One glutamate gives this site its character. It lies on a helix near the start of the target, among leucine, methionine and isoleucine side chains, so a binder has to satisfy a negative charge and cover a greasy surface at once. The target is a nuclear transport factor 2 family protein from Pseudomonadota, and the binder is a minibinder of 89 residues. Structures and binding outcomes alike are computed here, not measured, so each verdict is a prediction.

Target sequence: MDGFSDVAMLMAIEDICLLKARRDRACDTKDWNLYLSLHAPDHVSENGDYGRWTTAAEMIVNVARSMEMLTTMHHSHSPEIEFNSPTQARGIWAMTGLSLWKQEGADHWFRAFGHYFETYEKRDGRWLFTSRALKYYHTMRSPGANFPPRIDR

Starting binder sequence: GRTVEMPSPNLLIIRHRSVTVEIERRTPDRFHAVLQTPDFVLTLDLRRDPRGRVTPTRIEPRNVTPEQVAAIVPFIIKLINRYFPFRPR

Structure prediction before any mutation:
């Protein structure tokens, strides 16, 4: 019984890693249906000075708006995943991100380095994101860049 | 925590707590997998078909129940697909 519990944890870690990879791809390809489906409806996002979003629906509206002009690549790596119970886990991921856009004839870029602090819950046989906080350690940008770029809508 | 190693392009070793998983790609389309704990061992041979689908060809349980085998086999296939991705010819 204890040996299979350890196998079950290992299987859950693999599922959580796949969940994370799918979110990064969904974001970078702007597949907002897939992106939404990976999150619990009551997901909480902590975004530092950009505010706090207390549902997945609120999160996706804001993420999609900020991403509209961008070509991005999100890389998440070096996960530290721990379990609070068979259905609840937490993770810390190193991340790097690149955003590219054109504005007023200039090419702009933004690079971020930091960690995601996340929680996950298994619901109806599937692992879902339940919270995230992104903490930047360093950012770099092209001269004159405002990130995210403004969109008049 | 979990460790993941590939000592060669054809060998994956995952360790987590008391569990060791070794998966060896023996040919481009054949795999040998051993999942081991102190309580049991599951040994599998698996084959990838020309469309990329991986299925077991031999299942050798030792102190593992049929229910546990049913849970572990899909997990091993997931690992094969992730770490030895299909490359159509």
């Amino acid at each position: 019984m204890d040996g299979f519990s350890d196998v079950a944890m290992l299987m859950a870690i693999e599922d959580i890693c796949l969940l994370k990879a799918r979110r990064d791809r969904a974001c970078d390809t702007k597949d907002w249906n897939l992106y939404l489906s990976l999150h619990a409806p009551d997901h909480v996002s902590e975004n530092g000075d950009y505010g706090r979003w207390t549902t997945a629906a609120e999160m996706i509206v804001n993420v999609a708006r900020s991403m509209e002009m961008l070509t991005t690549m999100h890389h998440s790596h070096s996960p530290e995943i721990e379990f609070n119970s068979p259905t609840q886990a937490r993770g810390i991921w190193a991340m790097t991100g690149l955003s590219l856009w054109k504005q007023e004839g200039a090419d702009h870029w933004f690079r971020a380095f930091g960690h995601y602090f996340e929680t996950y819950e298994k619901r109806d046989g599937r692992w879902l994101f339940t919270s995230r906080a992104l903490k930047y350690y360093h950012t770099m940008r092209s001269p004159g860049a405002n990130f995210p770029p403004r969109i008049d809508r | 925590g979990r460790t993941v190693e590939m000592p060669s392009p054809n060998l994956l070793i995952i360790r987590h707590r008391s569990v060791t998983v070794e998966i060896e790609r023996r040919t481009p389309d054949r795999f040998h997998a051993v999942l081991q704990t102190p309580d049991f061992v599951l040994t599998l041979d698996l084959r990838r078909d020309p469309r990329g689908r991986v299925t077991p060809t031999r299942i050798e349980p030792r102190n593992v129940t049929p229910e546990q085998v049913a849970a572990i086999v899909p997990f091993i296939i997931k690992l094969i697909n992730r770490y030895f991705p299909f490359r159509p010819r």

The glutamate is the target's Glu14. In the starting model, the binder's Arg2 and Arg82 both form salt bridges with it, and the binder's Lys78 pairs with the target's Asp15. Between these charges, the binder's Phe75 covers the target's Leu10, Met11 and Glu14. Further along, binder residues Ile14, His16 and Val19 rest on the stretch from Asp6 to Leu10, while Ser18 hydrogen-bonds to Asp6, partly through its own backbone. Phe40, Gln68 and Ile72 of the binder gather around the target's Phe4. Each trial changes the template, meaning the best design so far, and a change is carried forward only if the result ranks higher.

## Trial 1: F75Y

What happens when Phe75, on the binder's helix 1, becomes tyrosine, which keeps the ring and adds a hydroxyl?

Result: F75Y is predicted to bind about as well as the template, which stays as it was. Phe75 touches the target's Leu10, Met11 and Glu14, and Tyr75 touches the same three. The likely reason is that the aromatic ring, common to both, does most of the work.

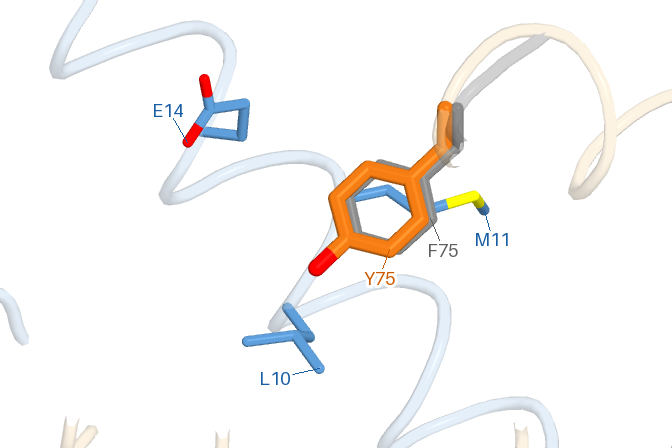
Close-up of F75Y, with the old side chain in gray, the new one in orange and the target's Leu10, Met11 and Glu14 in blue. Here and below, any dashes link polar atoms that lie close in one sampled model; some don't hold up in repeat predictions, and the text doesn't count them.

## Trial 2: T37M, F75L and K78L

Can three changes together add greasy contact: T37M on strand 4, with F75L and K78L on helix 1?

Result: The trio is expected to be a weaker binder, and the template is kept. Met37 reaches the target's Phe4 and Val7 as well as Gly3, where Thr37 touches only Gly3. Leu75 keeps Leu10 and Met11 but loses Glu14. Leu78 meets Met11 and Glu14 but gives up the salt bridge between Lys78 and Asp15. The binder's Arg82 also loses its packing against Glu14. Giving up a charge pair beside acidic residues may be part of the cost, but the trial cannot divide the blame among the three changes.

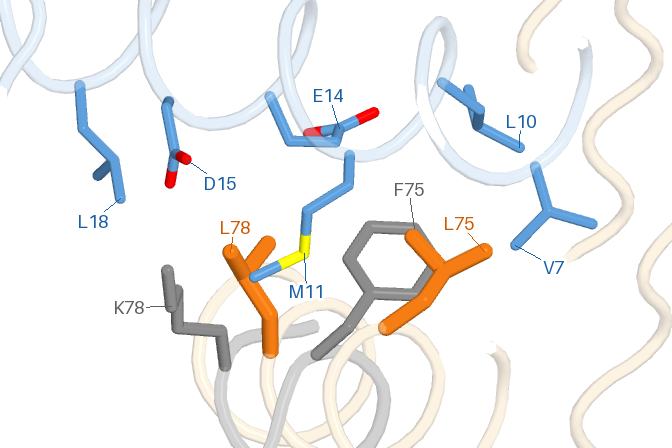
Close-up of F75L and K78L beside the target's Val7, Leu10, Met11, Glu14, Asp15 and Leu18.

## Trial 3: F40E

Does the binder need Phe40, on strand 5, or can a negatively charged glutamate stand there?

Result: By the score, F40E is neither superior nor inferior to the template, which carries on unchanged. Phe40 rests against the target's Phe4, whereas Glu40 has no lasting contact with the target. The neighboring Asp39 also loses its hydrogen bond to the backbone of the target's Gly3. Since neither loss shows in the ranking, both contacts probably contribute little in this template.

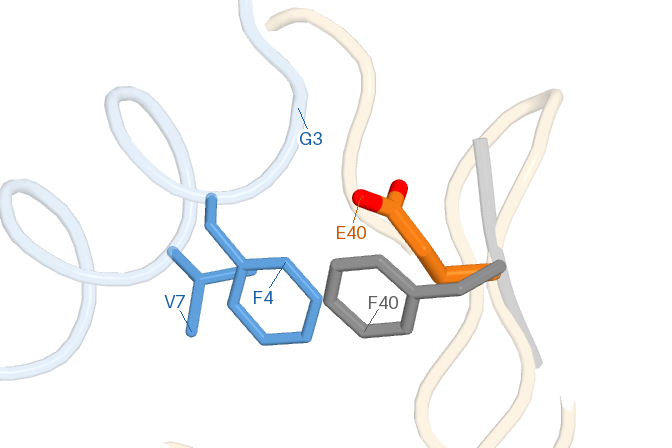
Close-up of F40E near the target's Gly3, Phe4 and Val7.

## Trial 4: F75V

What if Phe75 is cut down to valine, still greasy but much smaller and without a ring?

Result: F75V is strongly disfavored by the calculation, and the template does not change. Phe75 covers Leu10, Met11 and Glu14 of the target; with Val75, the model no longer places this part of the binder reliably, so no new contacts can be read. Valine is probably too small to fill the space the ring occupies.

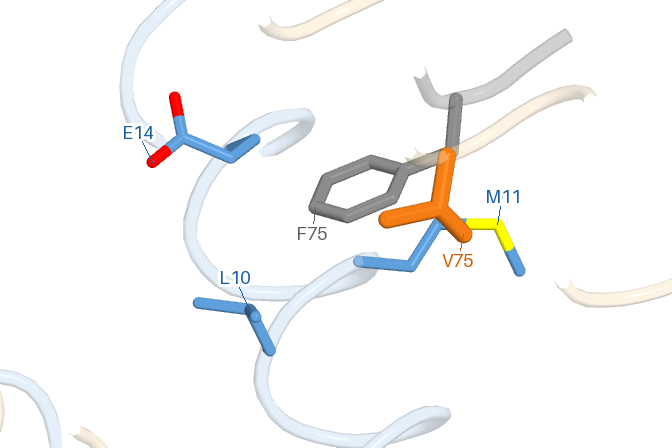
Close-up of F75V with the target's Leu10, Met11 and Glu14.

## Trial 5: F75N

Could a polar side chain serve at the same helix position, with asparagine replacing Phe75?

Result: F75N is predicted to bind far more weakly, so the template remains in place. The phenylalanine's contacts with Leu10, Met11 and Glu14 have no dependable replacement, because the model is unsure where Asn75 lies. A small polar group is likely a poor partner for the target's leucine and methionine.

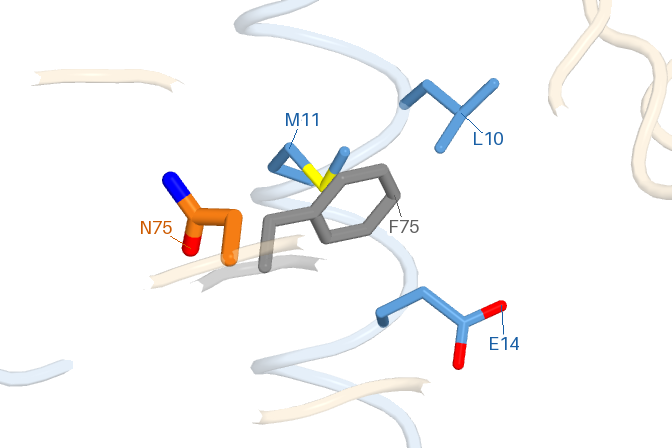
Close-up of F75N with the target's Leu10, Met11 and Glu14.

## Trial 6: L35A, D39N and A71Y

How does the binder fare with L35A on strand 4, D39N in a loop and A71Y on helix 1, all at once?

Result: This combination is inferior by the score, and by a wide margin; the template is retained. Ala35 loses the contact Leu35 has with the target's Val7. Asn39 only grazes Met1 and Gly3, without the hydrogen bond Asp39 makes to the backbone of Gly3. In the other direction, Tyr71 rests firmly on Phe4 and Met11, which Ala71 hardly meets, and the binder's Phe40 gains Val7. The added contacts evidently do not compensate, but which change does the harm is unresolved.

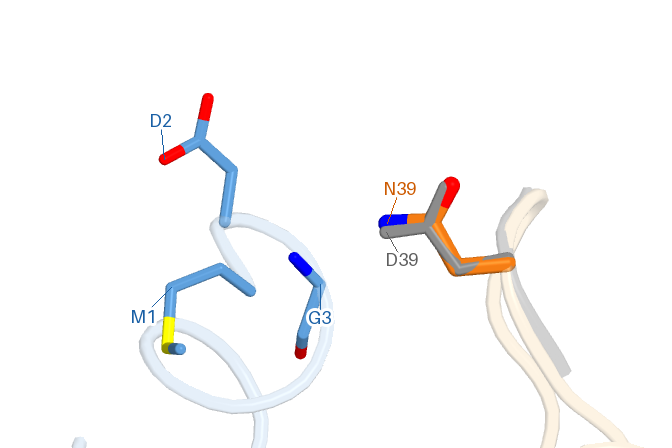
Close-up of D39N near the target's Met1, Asp2 and Gly3.

## Trial 7: R17N, A71W and F75V

What follows from R17N in a loop, with A71W and F75V on helix 1?

Result: The triple change is expected to be a much weaker binder, and the template stands. Arg17 lies against the target's Asp6 and Met9, Ala71 has only slight contact with Phe4 and Met11, and Phe75 covers Leu10, Met11 and Glu14. None of the three replacements is placed with confidence. F75V alone already brings a large loss, so it may account for this one; the effects of Asn17 and Trp71 cannot be separated out.

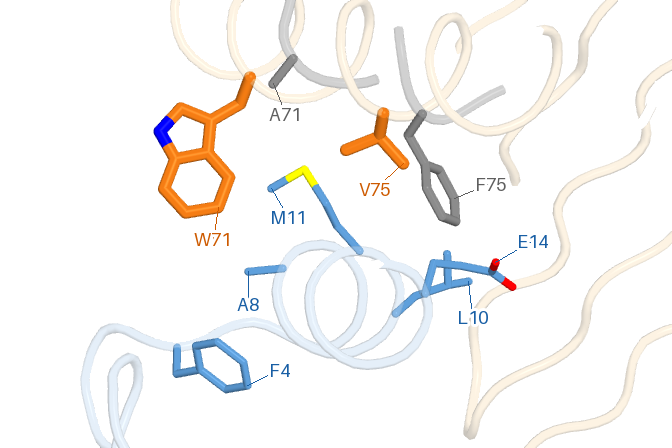
Close-up of F75V and A71W with the target's Phe4, Ala8, Leu10, Met11 and Glu14.

## Trial 8: F75I

Is isoleucine, larger than valine and fully greasy, enough to replace Phe75?

Result: No; F75I is heavily disfavored by the calculation, and the template is not replaced. The contacts of Phe75 with Leu10, Met11 and Glu14 again give way to a model too uncertain to read. Greasiness alone seems insufficient here, which points to the flat ring as the useful feature.

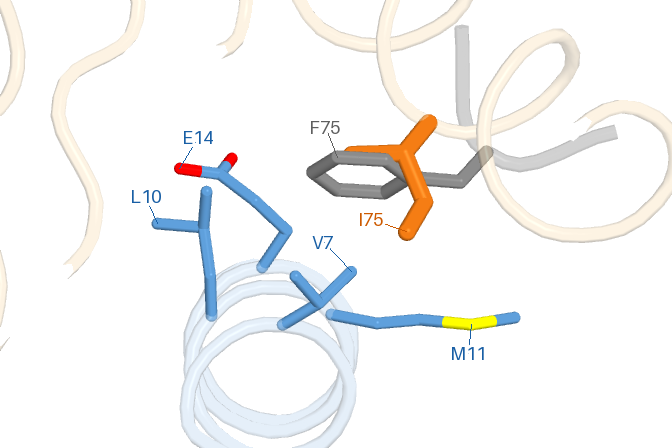
Close-up of F75I with the target's Val7, Leu10, Met11 and Glu14.

## Trial 9: F40K

What if Phe40, on strand 5, becomes a positively charged lysine?

Result: F40K is predicted to bind with no clear change in strength, and the template continues as before. Phe40's contact with the target's Phe4 disappears, and Lys40 forms a salt bridge with Asp2 instead. Asp39 of the binder again loses its hydrogen bond to Gly3. The new charge pair may roughly offset what is lost, though Glu40 ranks level without one.

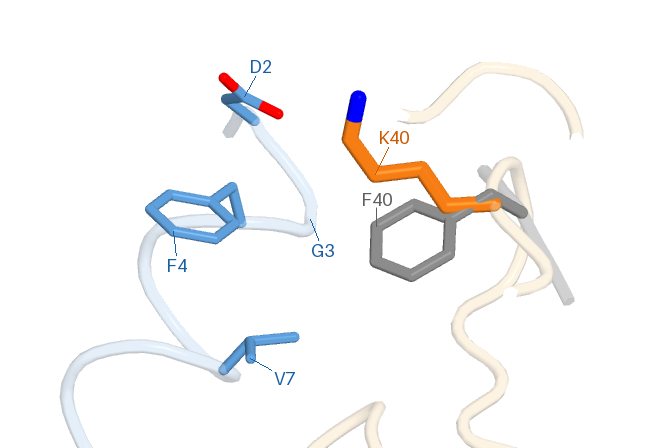
Close-up of F40K with the target's Asp2, Gly3, Phe4 and Val7.

## Trial 10: D39E

Does lengthening the loop residue Asp39 to glutamate, with the charge kept, matter?

Result: The calculation favors neither version, so the template holds. Asp39 and Glu39 each hydrogen-bond to the backbone of the target's Gly3. With charge and contact both preserved, a level result is unsurprising.

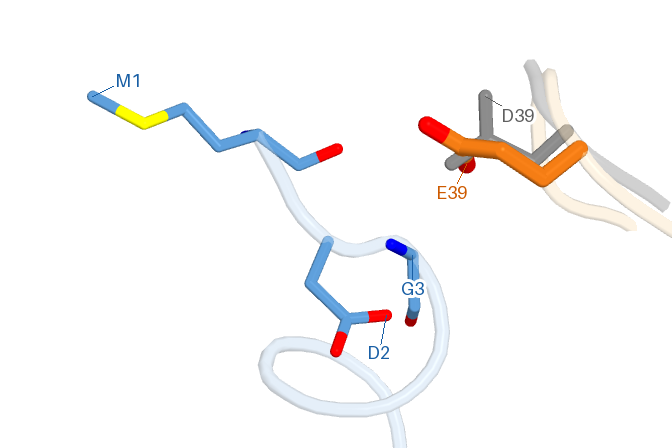
Close-up of D39E near the target's Met1, Asp2 and Gly3.

## Trial 11: H16Y

What does tyrosine do in place of His16, on strand 2 of the binder?

Result: H16Y is predicted to bind more tightly, and it becomes part of the template. His16 touches the target's Met9 and Leu10; Tyr16 keeps both and adds Ile13. The larger aromatic side chain probably covers more of this greasy patch.

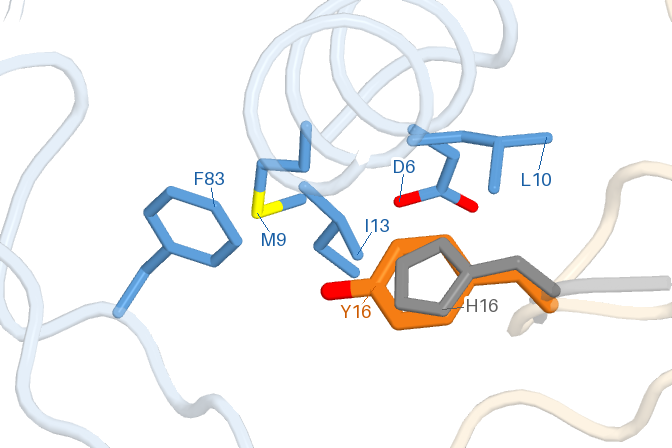
Close-up of H16Y with the target's Asp6, Met9, Leu10, Ile13 and Phe83.

## Trial 12: R17K, V64L and F75Y

With Tyr16 in place, what do R17K and V64L, both in loops, do together with F75Y on helix 1?

Result: The trio is superior by the score, and all three changes join the template. Lys17 holds the same contacts with Asp6 and Met9 as Arg17. Leu64 just grazes the target's Phe4, which Val64 does not reach. Tyr75 matches Phe75 on Leu10, Met11 and Glu14, while Asp39 loses its hydrogen bond to Gly3. These small shifts do not explain the gain, and no single change can claim it.

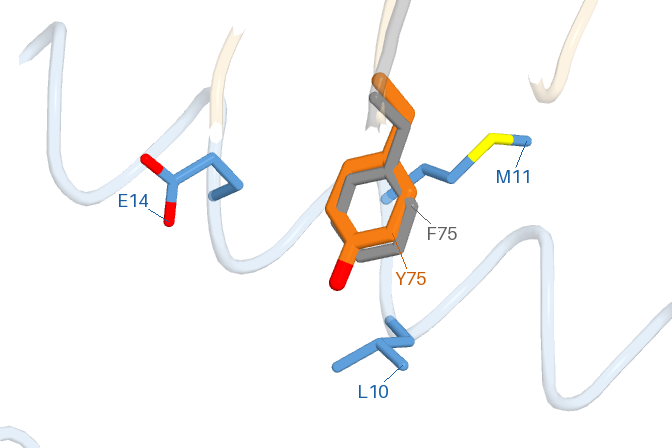
Close-up of F75Y with the target's Leu10, Met11 and Glu14.

## Trial 13: F40L, Q68F and A71L

Can the area around the target's Phe4 be repacked with F40L on strand 5 and Q68F and A71L on helix 1?

Result: The repacked version is expected to be a weaker binder, and the template is left alone. In the current template Phe40 touches Gly3, Phe4 and Val7, and Gln68 touches Phe4; Leu40 and Phe68 hold no steady contact. Leu71 gains Met11. The binder's Ile72 swaps Phe4 and Val7 for Met11, and Lys78 picks up Leu18. Lost cover over Phe4 is a plausible cause, though the three changes cannot be told apart.

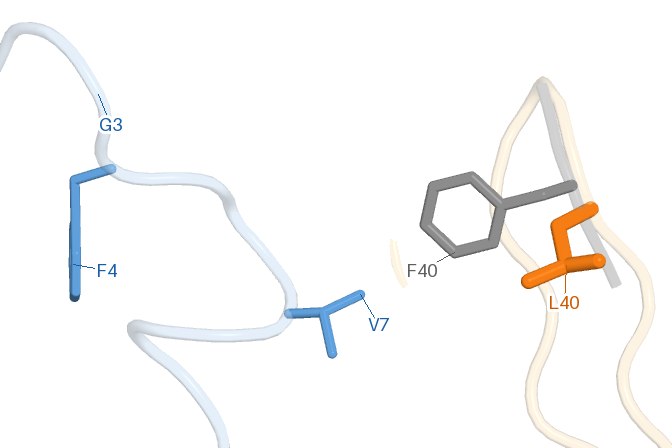
Close-up of F40L near the target's Gly3, Phe4 and Val7.

## Trial 14: D39E

Does D39E behave differently now that Asp39 only brushes the target's Gly3?

Result: D39E again ranks level with the template, which is kept. Glu39 regains a hydrogen bond to the backbone of Gly3, yet the prediction does not improve. That bond is probably worth little at this edge of the site.

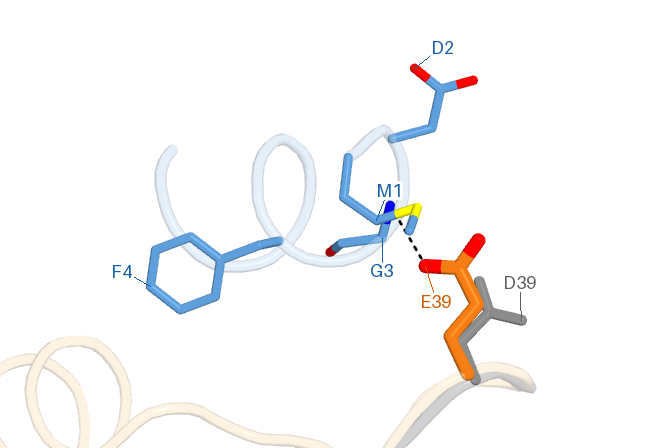
Close-up of D39E near the target's Met1, Asp2, Gly3 and Phe4.

## Trial 15: I23V

What does trimming Ile23, on strand 3, to valine do?

Result: I23V makes no real difference to predicted binding, so the template stays. Neither side chain has a steady contact with the target. The two are also close in size and greasiness, which fits the level result.

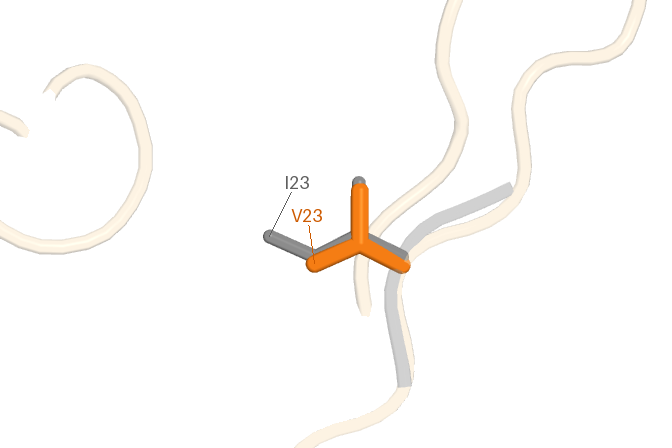
Close-up of I23V, where no target residue is close enough to be drawn.

## The best design

The overall best is the template from trial 12, which carries H16Y, R17K, V64L and F75Y and is predicted to bind more tightly than the starting design.

Final binder sequence: GRTVEMPSPNLLIIRYKSVTVEIERRTPDRFHAVLQTPDFVLTLDLRRDPRGRVTPTRIEPRNLTPEQVAAIVPYIIKLINRYFPFRPR

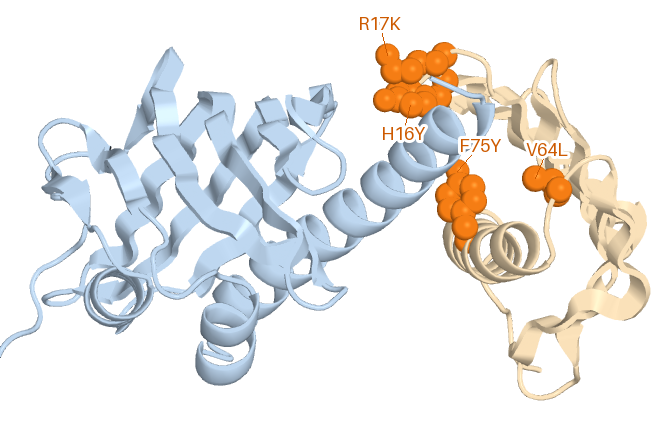
The whole final complex, with the target in pale blue, the binder in pale orange and the side chains that differ from the start as orange spheres.

## What this target wants from a binder

The predictions favor an aromatic side chain at binder position 75, over the target's Leu10, Met11 and Glu14. Phenylalanine and tyrosine rank level there when swapped alone, while valine, isoleucine and asparagine are each far worse. Leucine appears only within a losing trio, so its own effect is open. At position 16, tyrosine is favored over histidine, with contact across Met9, Leu10 and Ile13.

Around the acidic residues, positive charge is the sensible choice. Arg2 and Arg82 pair with Glu14, and Lys78 with Asp15, in both the starting and final models. The arginines are never varied, and the loss of Lys78 is seen only alongside other changes. Position 17 accepts lysine within a winning trio.

Other positions are more forgiving. Position 40 tolerates phenylalanine, glutamate or lysine when changed alone, position 39 takes aspartate or glutamate, and position 23 takes isoleucine or valine. What to avoid most clearly is a small or ringless side chain at position 75. Broad repacking around Phe4 also deserves caution, since the combinations tried there in trials 6 and 13 rank lower, though no single change in them is shown to be at fault.